Shaping a nanobody against a DUF2237 domain-containing protein

One lysine stood out at this site, reaching from a helix of the target to meet a tyrosine and the glutamates of a nanobody. The target was a DUF2237 domain-containing protein from Dothideomycetes. Every structure and outcome described here came from a model's prediction, and none from an experiment.

The target sequence was: MSKSLNVLKQPLALHSTSPMTGYLRTGYCEVPASDFGNHSIAAEVTEEFLDFSARQGNDLRPIPGMKGGCKWCLCASRWLEAFQAKDREPAGEKIVPKVWLGATNEKALGKVRLEDLRGFAVDGDKQ

The starting nanobody was: QVQLVESGGGLAKPGGSLRLSCVATGTLSRIHAMGWYRQAPGKDRELVAEIFRGGLTVYADSVKGRFTISRDDAKNAVYLQMSDLKSEDTAVYYCNIEDSIRGDGEDELTAYWGQGTRVTVSS

A model of the two together, with the target as the first chain:
Amino acid sequence: MSKSLNVLKQPLALHSTSPMTGYLRTGYCEVPASDFGNHSIAAEVTEEFLDFSARQGNDLRPIPGMKGGCKWCLCASRWLEAFQAKDREPAGEKIVPKVWLGATNEKALGKVRLEDLRGFAVDGDKQ
Amino acid sequence: QVQLVESGGGLAKPGGSLRLSCVATGTLSRIHAMGWYRQAPGKDRELVAEIFRGGLTVYADSVKGRFTISRDDAKNAVYLQMSDLKSEDTAVYYCNIEDSIRGDGEDELTAYWGQGTRVTVSS
């Protein structure tokens, strides 16, 4: 069980063990002090994101099994980059990964707004 | 080894202008983003403006149209031109640089922070 909070100020949920993700490779998007990249965004990447981010110098495709639909703990800055580029990119919103709010570390809020994450959330708060 | 030297903060009147500068010294690999954050007393630190390697910019809604971020790659410098300053802009402003060290199957960003420069806007 993670001691970290998610962006809803609740206990951080597991994101993925297949692939095993997270800076610490525990499946949680934990952000310890040593994680200067802030790998807080619990994402489901798209092929369009993988292509876009590779053009920006963040090529995740060498990770075994990485393809559209894969869950991954992304750097908050890379998610933000895609989010801000969506209106200028031919693929539009498809370049922005879906997110799981319950598994996104609260440290993401130092970089991205909760409102923006909600727009791409798979697990939106209905209650 | 990387150090960020901030300058340009100070006291301004409402409606005034200030220009923040931040110069990085030391060895950087591949700068991903440069930006400015601010923190007012009793509040969380917030992103004010950021400029990515490709020139894409991000601004907080509260500063859009009033602040302009720019960079000078020859000097490893980032600037924040602040115009039409308001009392709610009062904060300590921090320079941030994100450097991409390697892309061996995972993007390795590291972040460097300045010590902060105080901006006070008083009526």

Residues were numbered sequentially along each chain, without an antibody scheme. That lysine was target K111, met by binder Y37, E50 and E98. The binder's CDR2 lay along the target helix carrying L80 to R88, while CDR3 reached toward neighboring loops. Each mutant was built on the current lead, the best design so far, and compared with it.

The first mutant combined L56I, L109M and T110E. In CDR2, L56 had rested against target Q84, A85 and R88. In CDR3, L109 had touched target C75 and shared a backbone hydrogen bond with G37, while T110 grazed target F36. Predicted affinity rose, and this became the current lead. I56 kept target Q84 and A85, M109 lay against G37 and C75, and binder F52 gained contact with S77. A closer fit of the hydrophobic side chains may have helped, though no single mutation could be credited.

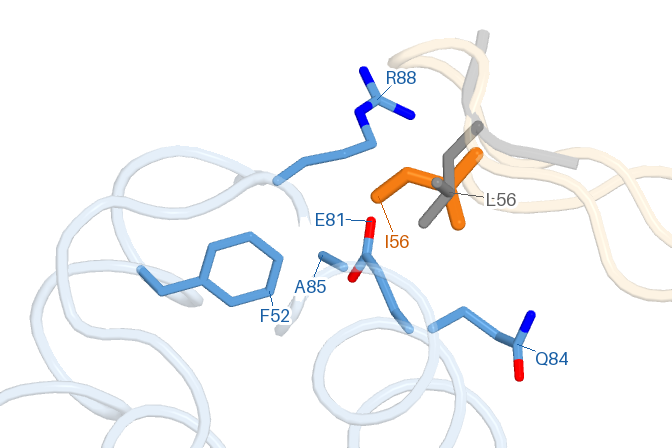
L56I, with the old side chain in gray, the new one in orange, and target F52, E81, Q84, A85 and R88 in blue. Each close-up shows one of several predicted models, with close polar atoms joined by dashes; the discussion ignores those that don't recur across predictions.

Next came I56R and D107Y. I56 had sat against target Q84 and A85, while D107 in CDR3 formed a salt bridge with target R78, touched N58 and hydrogen-bonded through its backbone to H39. The mutant came out far behind in the prediction. It could not be placed reliably on the target, perhaps because the larger side chains lacked room.

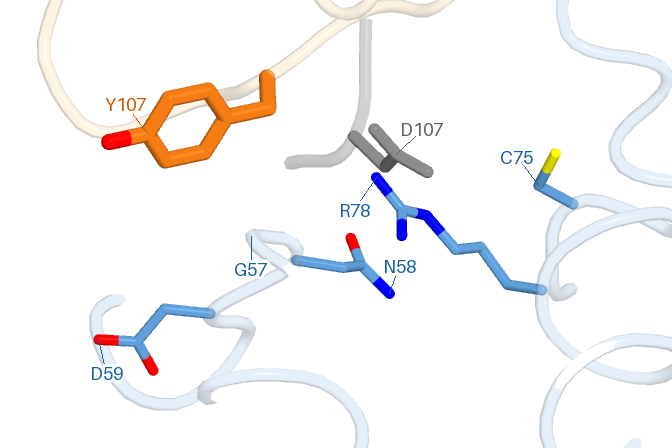
D107Y, laid onto the earlier design's pose, near target N58, C75 and R78.

H32V was paired with S100P. In CDR1, H32 had hydrogen-bonded to target S77 and R78 and leaned on R78 and E81, whereas S100 in CDR3 only brushed G57 and R78. Predicted affinity fell sharply. Valine still touched target R78 but had no side-chain hydrogen bonds to offer, and proline found no lasting partner. The lost polar contacts were a likely cause, although proline may also have distorted the loop.

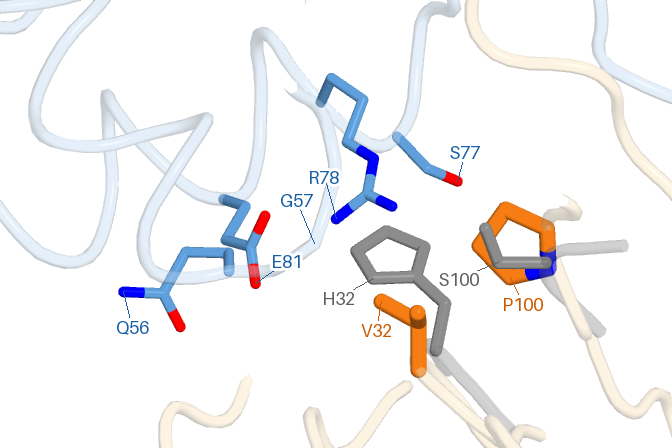
H32V and S100P beside target G57, S77, R78 and E81.

Then came V58M in CDR2 and A111G in CDR3. V58 had contacted target L80 and Q84, and binder A111 had skimmed target F36. The predicted effect was positive, and both mutations were carried forward. The new residues kept the same partners, while binder L47 gained contact with target K111. The longer, flexible methionine may have fitted the helix better, but the contacts did not settle this.

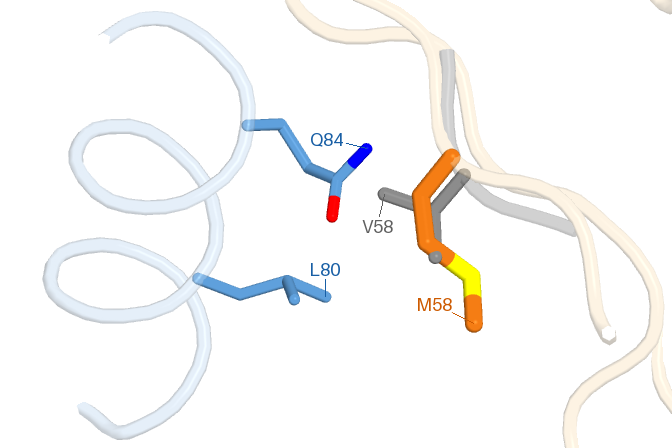
V58M beside target L80 and Q84.

The next mutant carried I56L, D104I and G105F. I56 had touched target F52, Q84 and A85. In CDR3, D104 had grazed target D59, with which G105 shared a backbone hydrogen bond. Predicted affinity was much lower. Leucine touched target A85 and R88 instead, I104 had no stable contact, and F105 met target I63. Binder L47, E50 and F52 also lost some packing, suggesting a wider disturbance that could not be pinned on one mutation.

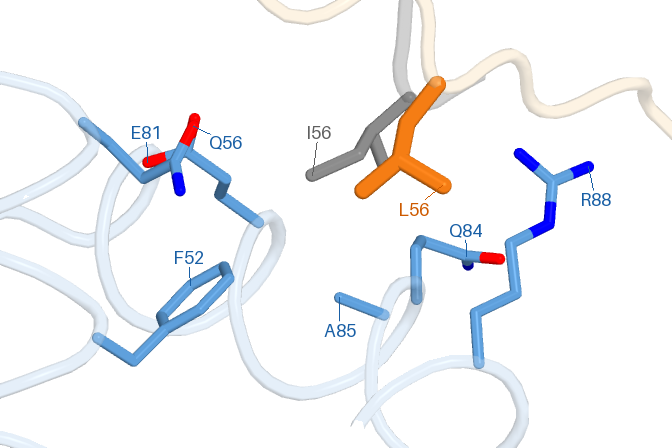
I56L among target F52, Q84, A85 and R88.

F52L, S100N and G111K followed. The binder's own F52, in CDR2, had covered target S77, L80 and E81, while S100 and G111 lightly touched target R78 and F36, respectively. The combination was predicted to impair binding severely. No dependable pose emerged. Loss of the aromatic ring was a plausible cause, though the other mutations could have contributed.

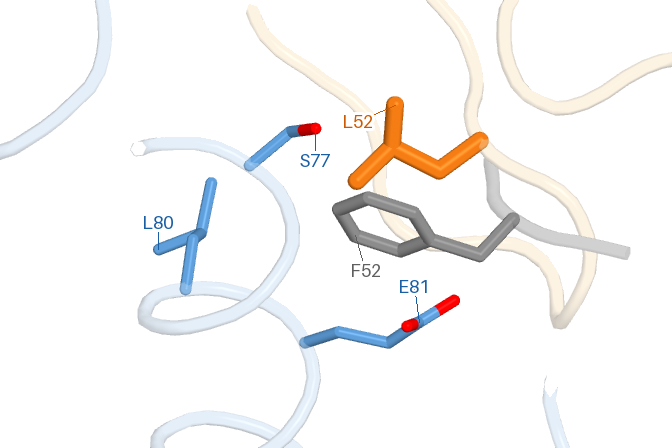
Binder F52L beside target S77, L80 and E81.

F52L was also combined with E50D and S100A. E50 in CDR2 had lain against target K111 in a salt bridge, binder F52 had covered the helix, and S100 had brushed target R78. Predicted affinity fell a long way. D50 kept the salt bridge but lost the packing, L52 no longer reached target S77, and binder H32 lost its hydrogen bond to R78. The shorter side chains probably filled this central region less well.

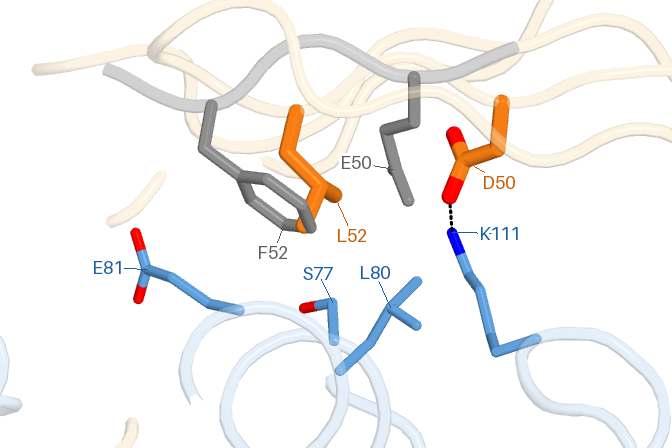
Binder F52L and E50D with target S77, L80, E81 and K111.

Another mutant brought together F52W, G103M and D107F. Binder F52 had rested on target S77, L80 and E81, and G103 in CDR3 had bonded backbone to backbone with target D59. D107 had engaged target H39, N58, C75 and R78. The predicted effect was strongly negative, and the complex could not be modelled with confidence. Every replacement added bulk, so crowding was a reasonable guess.

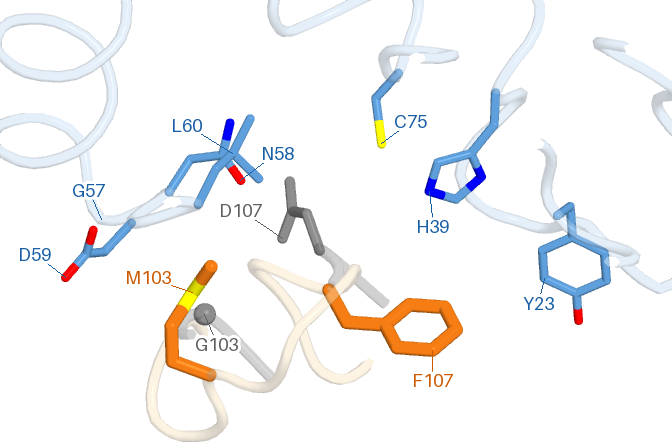
D107F and G103M near target H39, N58, D59 and C75.

G55S, D104G and G105F came next. G55 in CDR2 had only grazed target R88, while D104 brushed target D59 and G105 bonded to its backbone. This mutant came out ahead in the prediction and became the current lead. F105 settled against target P62 and I63, the backbones of binder G54 and S55 bonded to target R88, and that of R53 bonded to Q56. The ring suited this hydrophobic patch, and CDR2 may have been better anchored, but their contributions were not separated.

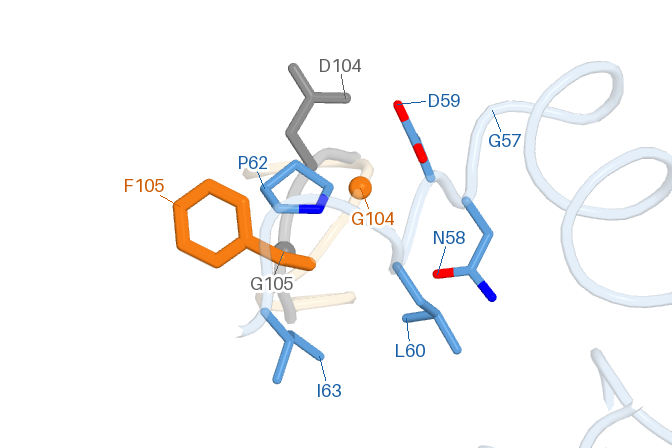
G105F and D104G beside target D59, L60, P62 and I63.

Within CDR2, F52L, G54N and I56L were then made together. Binder F52 had covered target S77, L80 and E81, the G54 backbone had bonded to R88, and I56 had touched target F52, Q84 and A85. Predicted affinity was far lower. With no trustworthy pose, the cause stayed uncertain, but reshaping so much of the loop may have spoiled its match to the helix.

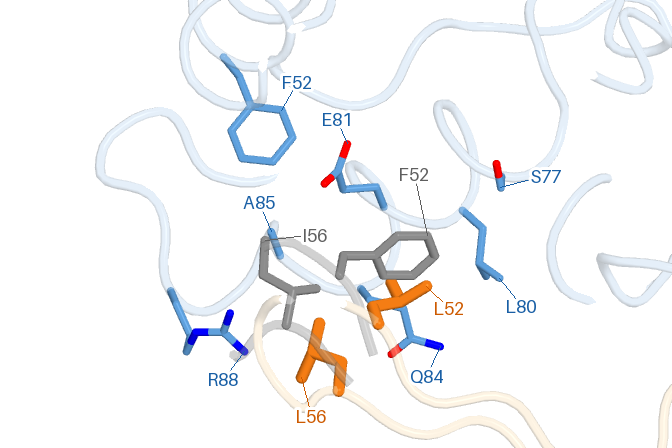
Binder I56L and F52L with target F52, L80, E81, Q84 and A85.

F52Y was tried with E98L. Binder F52 had rested on target S77, L80 and E81, while E98 in CDR3 hydrogen-bonded to S77 and paired with the charge of target K111. The mutations were predicted to impair binding. Tyrosine retained only E81, and L98 merely skimmed target F36, S77 and K111. Replacing an acid beside the lysine with a hydrocarbon probably cost something, as may the ring's reduced contact.

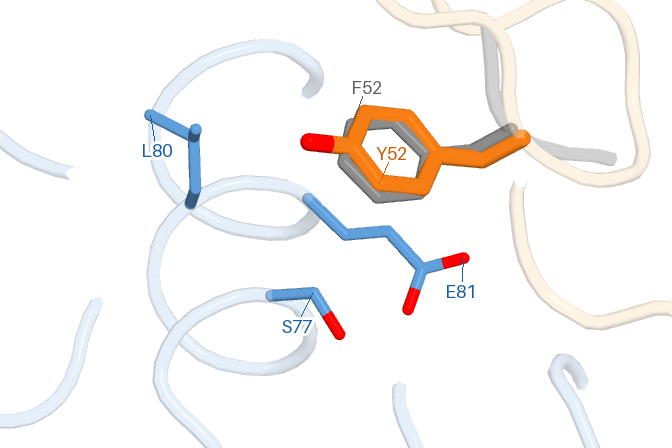
Binder F52Y beside target S77, L80 and E81.

The following mutant held E50D, F52G and E110D. E50 had formed a salt bridge with target K111, binder F52 had lain across the helix, and E110 had leaned on target F36. It finished far behind the current lead in the prediction, with no reliable placement. Glycine removed the side chain at position 52 entirely, presumably leaving a gap, and both acids lost reach.

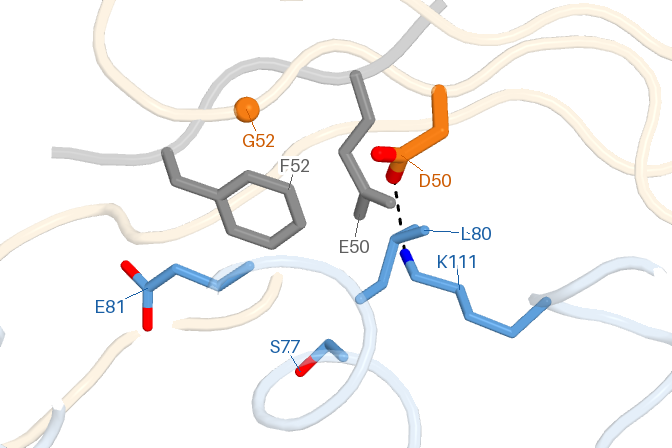
Binder E50D and F52G near target S77, L80, E81 and K111.

Next were F52K, T57Y and G104R. Binder F52 had contacted target S77, L80 and E81, the backbone of T57 in CDR2 had bonded to Q84, and G104 had skirted the target loop from G57 to L60. Predicted affinity fell steeply, and the modelled pose was uncertain. Lysine was probably a poor substitute for a flat hydrophobic ring, although the added bulk elsewhere may also have mattered.

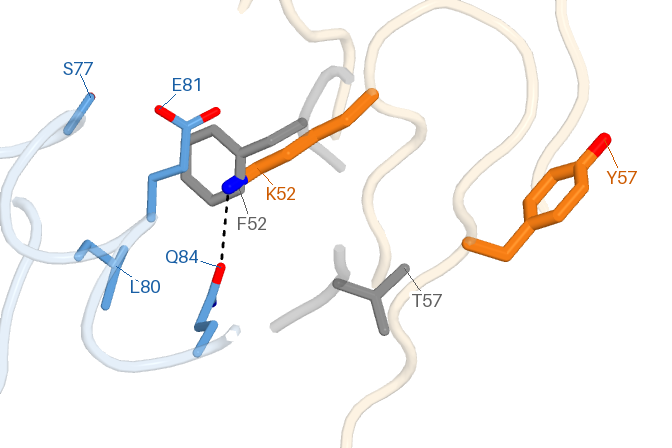
Binder F52K and T57Y with target S77, L80, E81 and Q84.

S55W, E98W and G104V were introduced together. The S55 backbone had bonded to target R88, E98 had held target S77 and K111, and G104 had lain lightly along the loop around target D59. The predicted effect was heavily negative. No convincing pose was available to explain it, but tryptophan at position 98 would have put a large, uncharged ring in a polar spot.

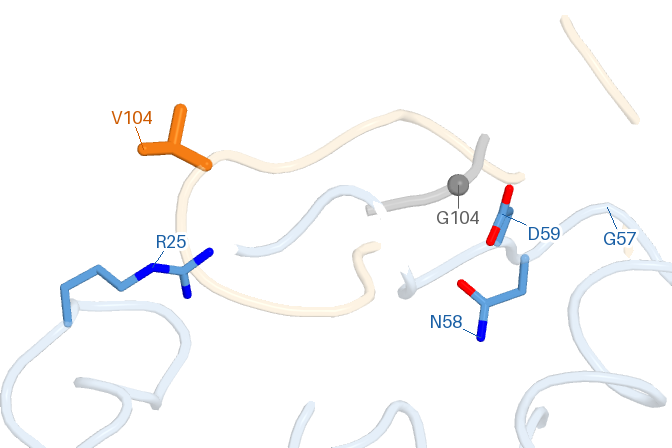
G104V, laid onto the earlier design's pose, near target R25, G57, N58 and D59.

F105Y and G111E followed in CDR3. F105 had rested on target P62 and I63, and G111 had scarcely reached target F36. Predicted affinity was essentially unchanged, so the current lead stayed. Tyrosine covered the same patch, and binder E111 lay against F36. The patch apparently accepted either aromatic ring.

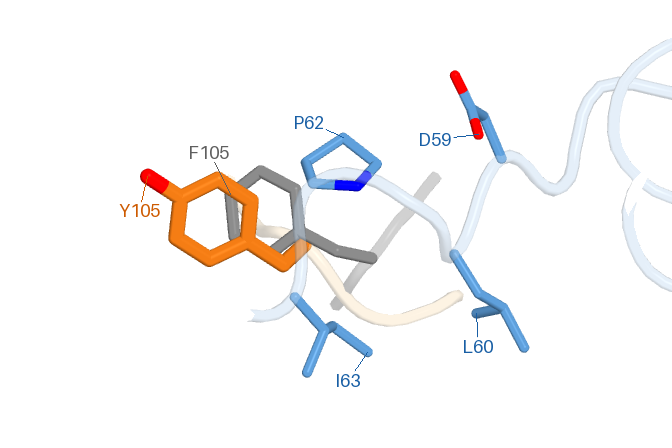
F105Y beside target D59, L60, P62 and I63.

F105Y was also made with G104T and D107T. G104 had brushed the target loop around D59, F105 had covered P62 and I63, and D107 had met target H39, N58 and C75 while forming a salt bridge with R78. The mutant came out about level in the prediction and was not kept. Y105 extended to target P64, T107 hydrogen-bonded to N58, and binder S100 bonded to R78. These contacts may have made up for the missing salt bridge.

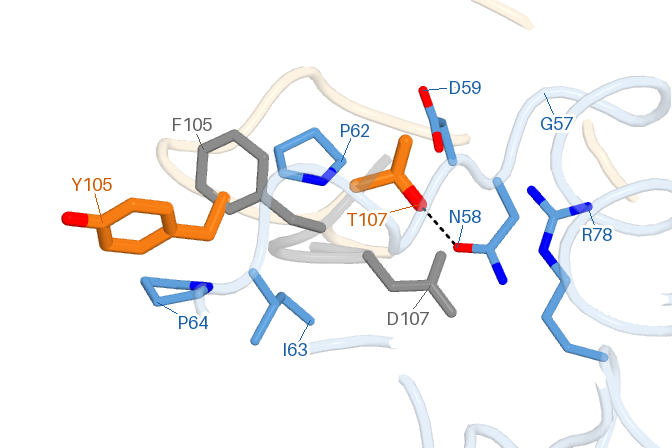
F105Y and D107T among target N58, P62, I63, P64 and R78.

H32S was then joined to I56L. H32 had bonded to target S77 and R78 and touched E81, while I56 sat against target F52, Q84 and A85. Predicted affinity was much lower. Serine hardly reached target R78, leucine traded target F52 for E81 and R88, and binder S55 and T57 lost their backbone bonds to the helix. As with valine earlier, losing histidine's hydrogen bonds was a likely cause, though leucine may have displaced CDR2.

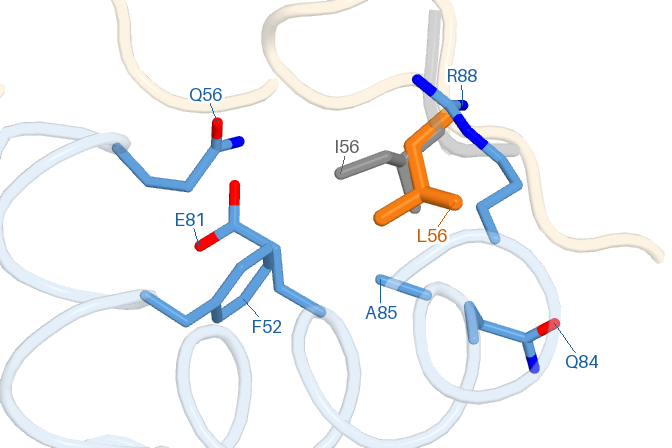
I56L with target F52, E81, Q84, A85 and R88.

N96S and G104D were paired in CDR3. N96 had made only glancing contact with target K111, as had G104 with the loop from G57 to L60. Predicted affinity held about steady, and the current lead was retained. Neither new residue kept a consistent target contact, which suggested that these positions contributed little directly.

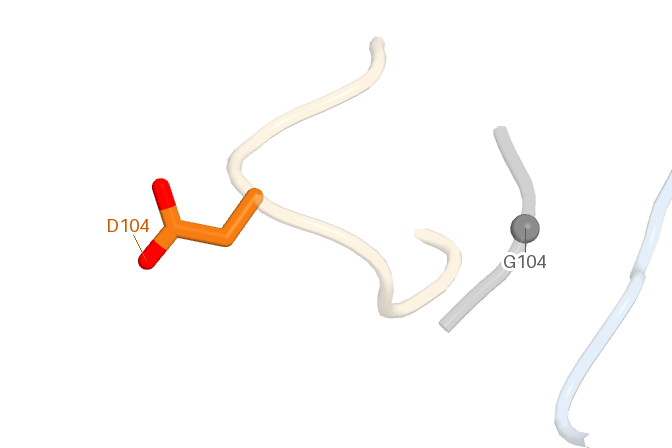
G104D, with the old binder laid onto the new pose and no target residue close enough to be drawn.

The best design overall was therefore the ninth mutant, carrying G55S, L56I, V58M, D104G, G105F, L109M, T110E and A111G. Its predicted affinity was far higher than that of the starting nanobody, and its interface was modelled with confidence.

Its sequence was: QVQLVESGGGLAKPGGSLRLSCVATGTLSRIHAMGWYRQAPGKDRELVAEIFRGSITMYADSVKGRFTISRDDAKNAVYLQMSDLKSEDTAVYYCNIEDSIRGGFEDEMEGYWGQGTRVTVSS

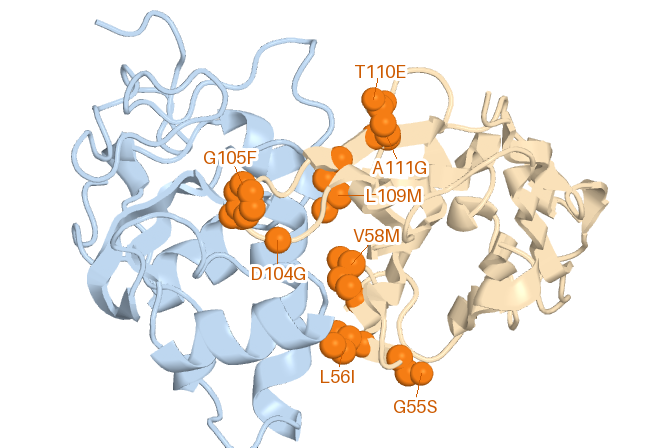
The whole final complex, with the target in pale blue, the binder in pale orange and side chains that differ from the start as orange spheres.

So what did this target want from a binder? At the center, the predictions favored histidine at binder position 32 to bond with target S77 and R78, phenylalanine at 52 to cover S77, L80 and E81, and glutamates at 50 and 98 to meet target K111. Along the helix, they favored isoleucine at binder position 56, methionine at 58, and a CDR2 backbone able to bond with target Q84 and R88. In CDR3, they favored phenylalanine or tyrosine at 105 over target P62 and I63, and methionine at 109 against G37 and C75. Aspartate or threonine served at binder position 107, and glycine, aspartate or threonine at 104.

Because the mutations always came in groups, the warnings rested on recurring patterns. The predictions argued against replacing binder H32 or F52, shortening E50, putting a hydrophobic residue at 98, returning to leucine at 56, or placing a bulky aromatic ring at 107.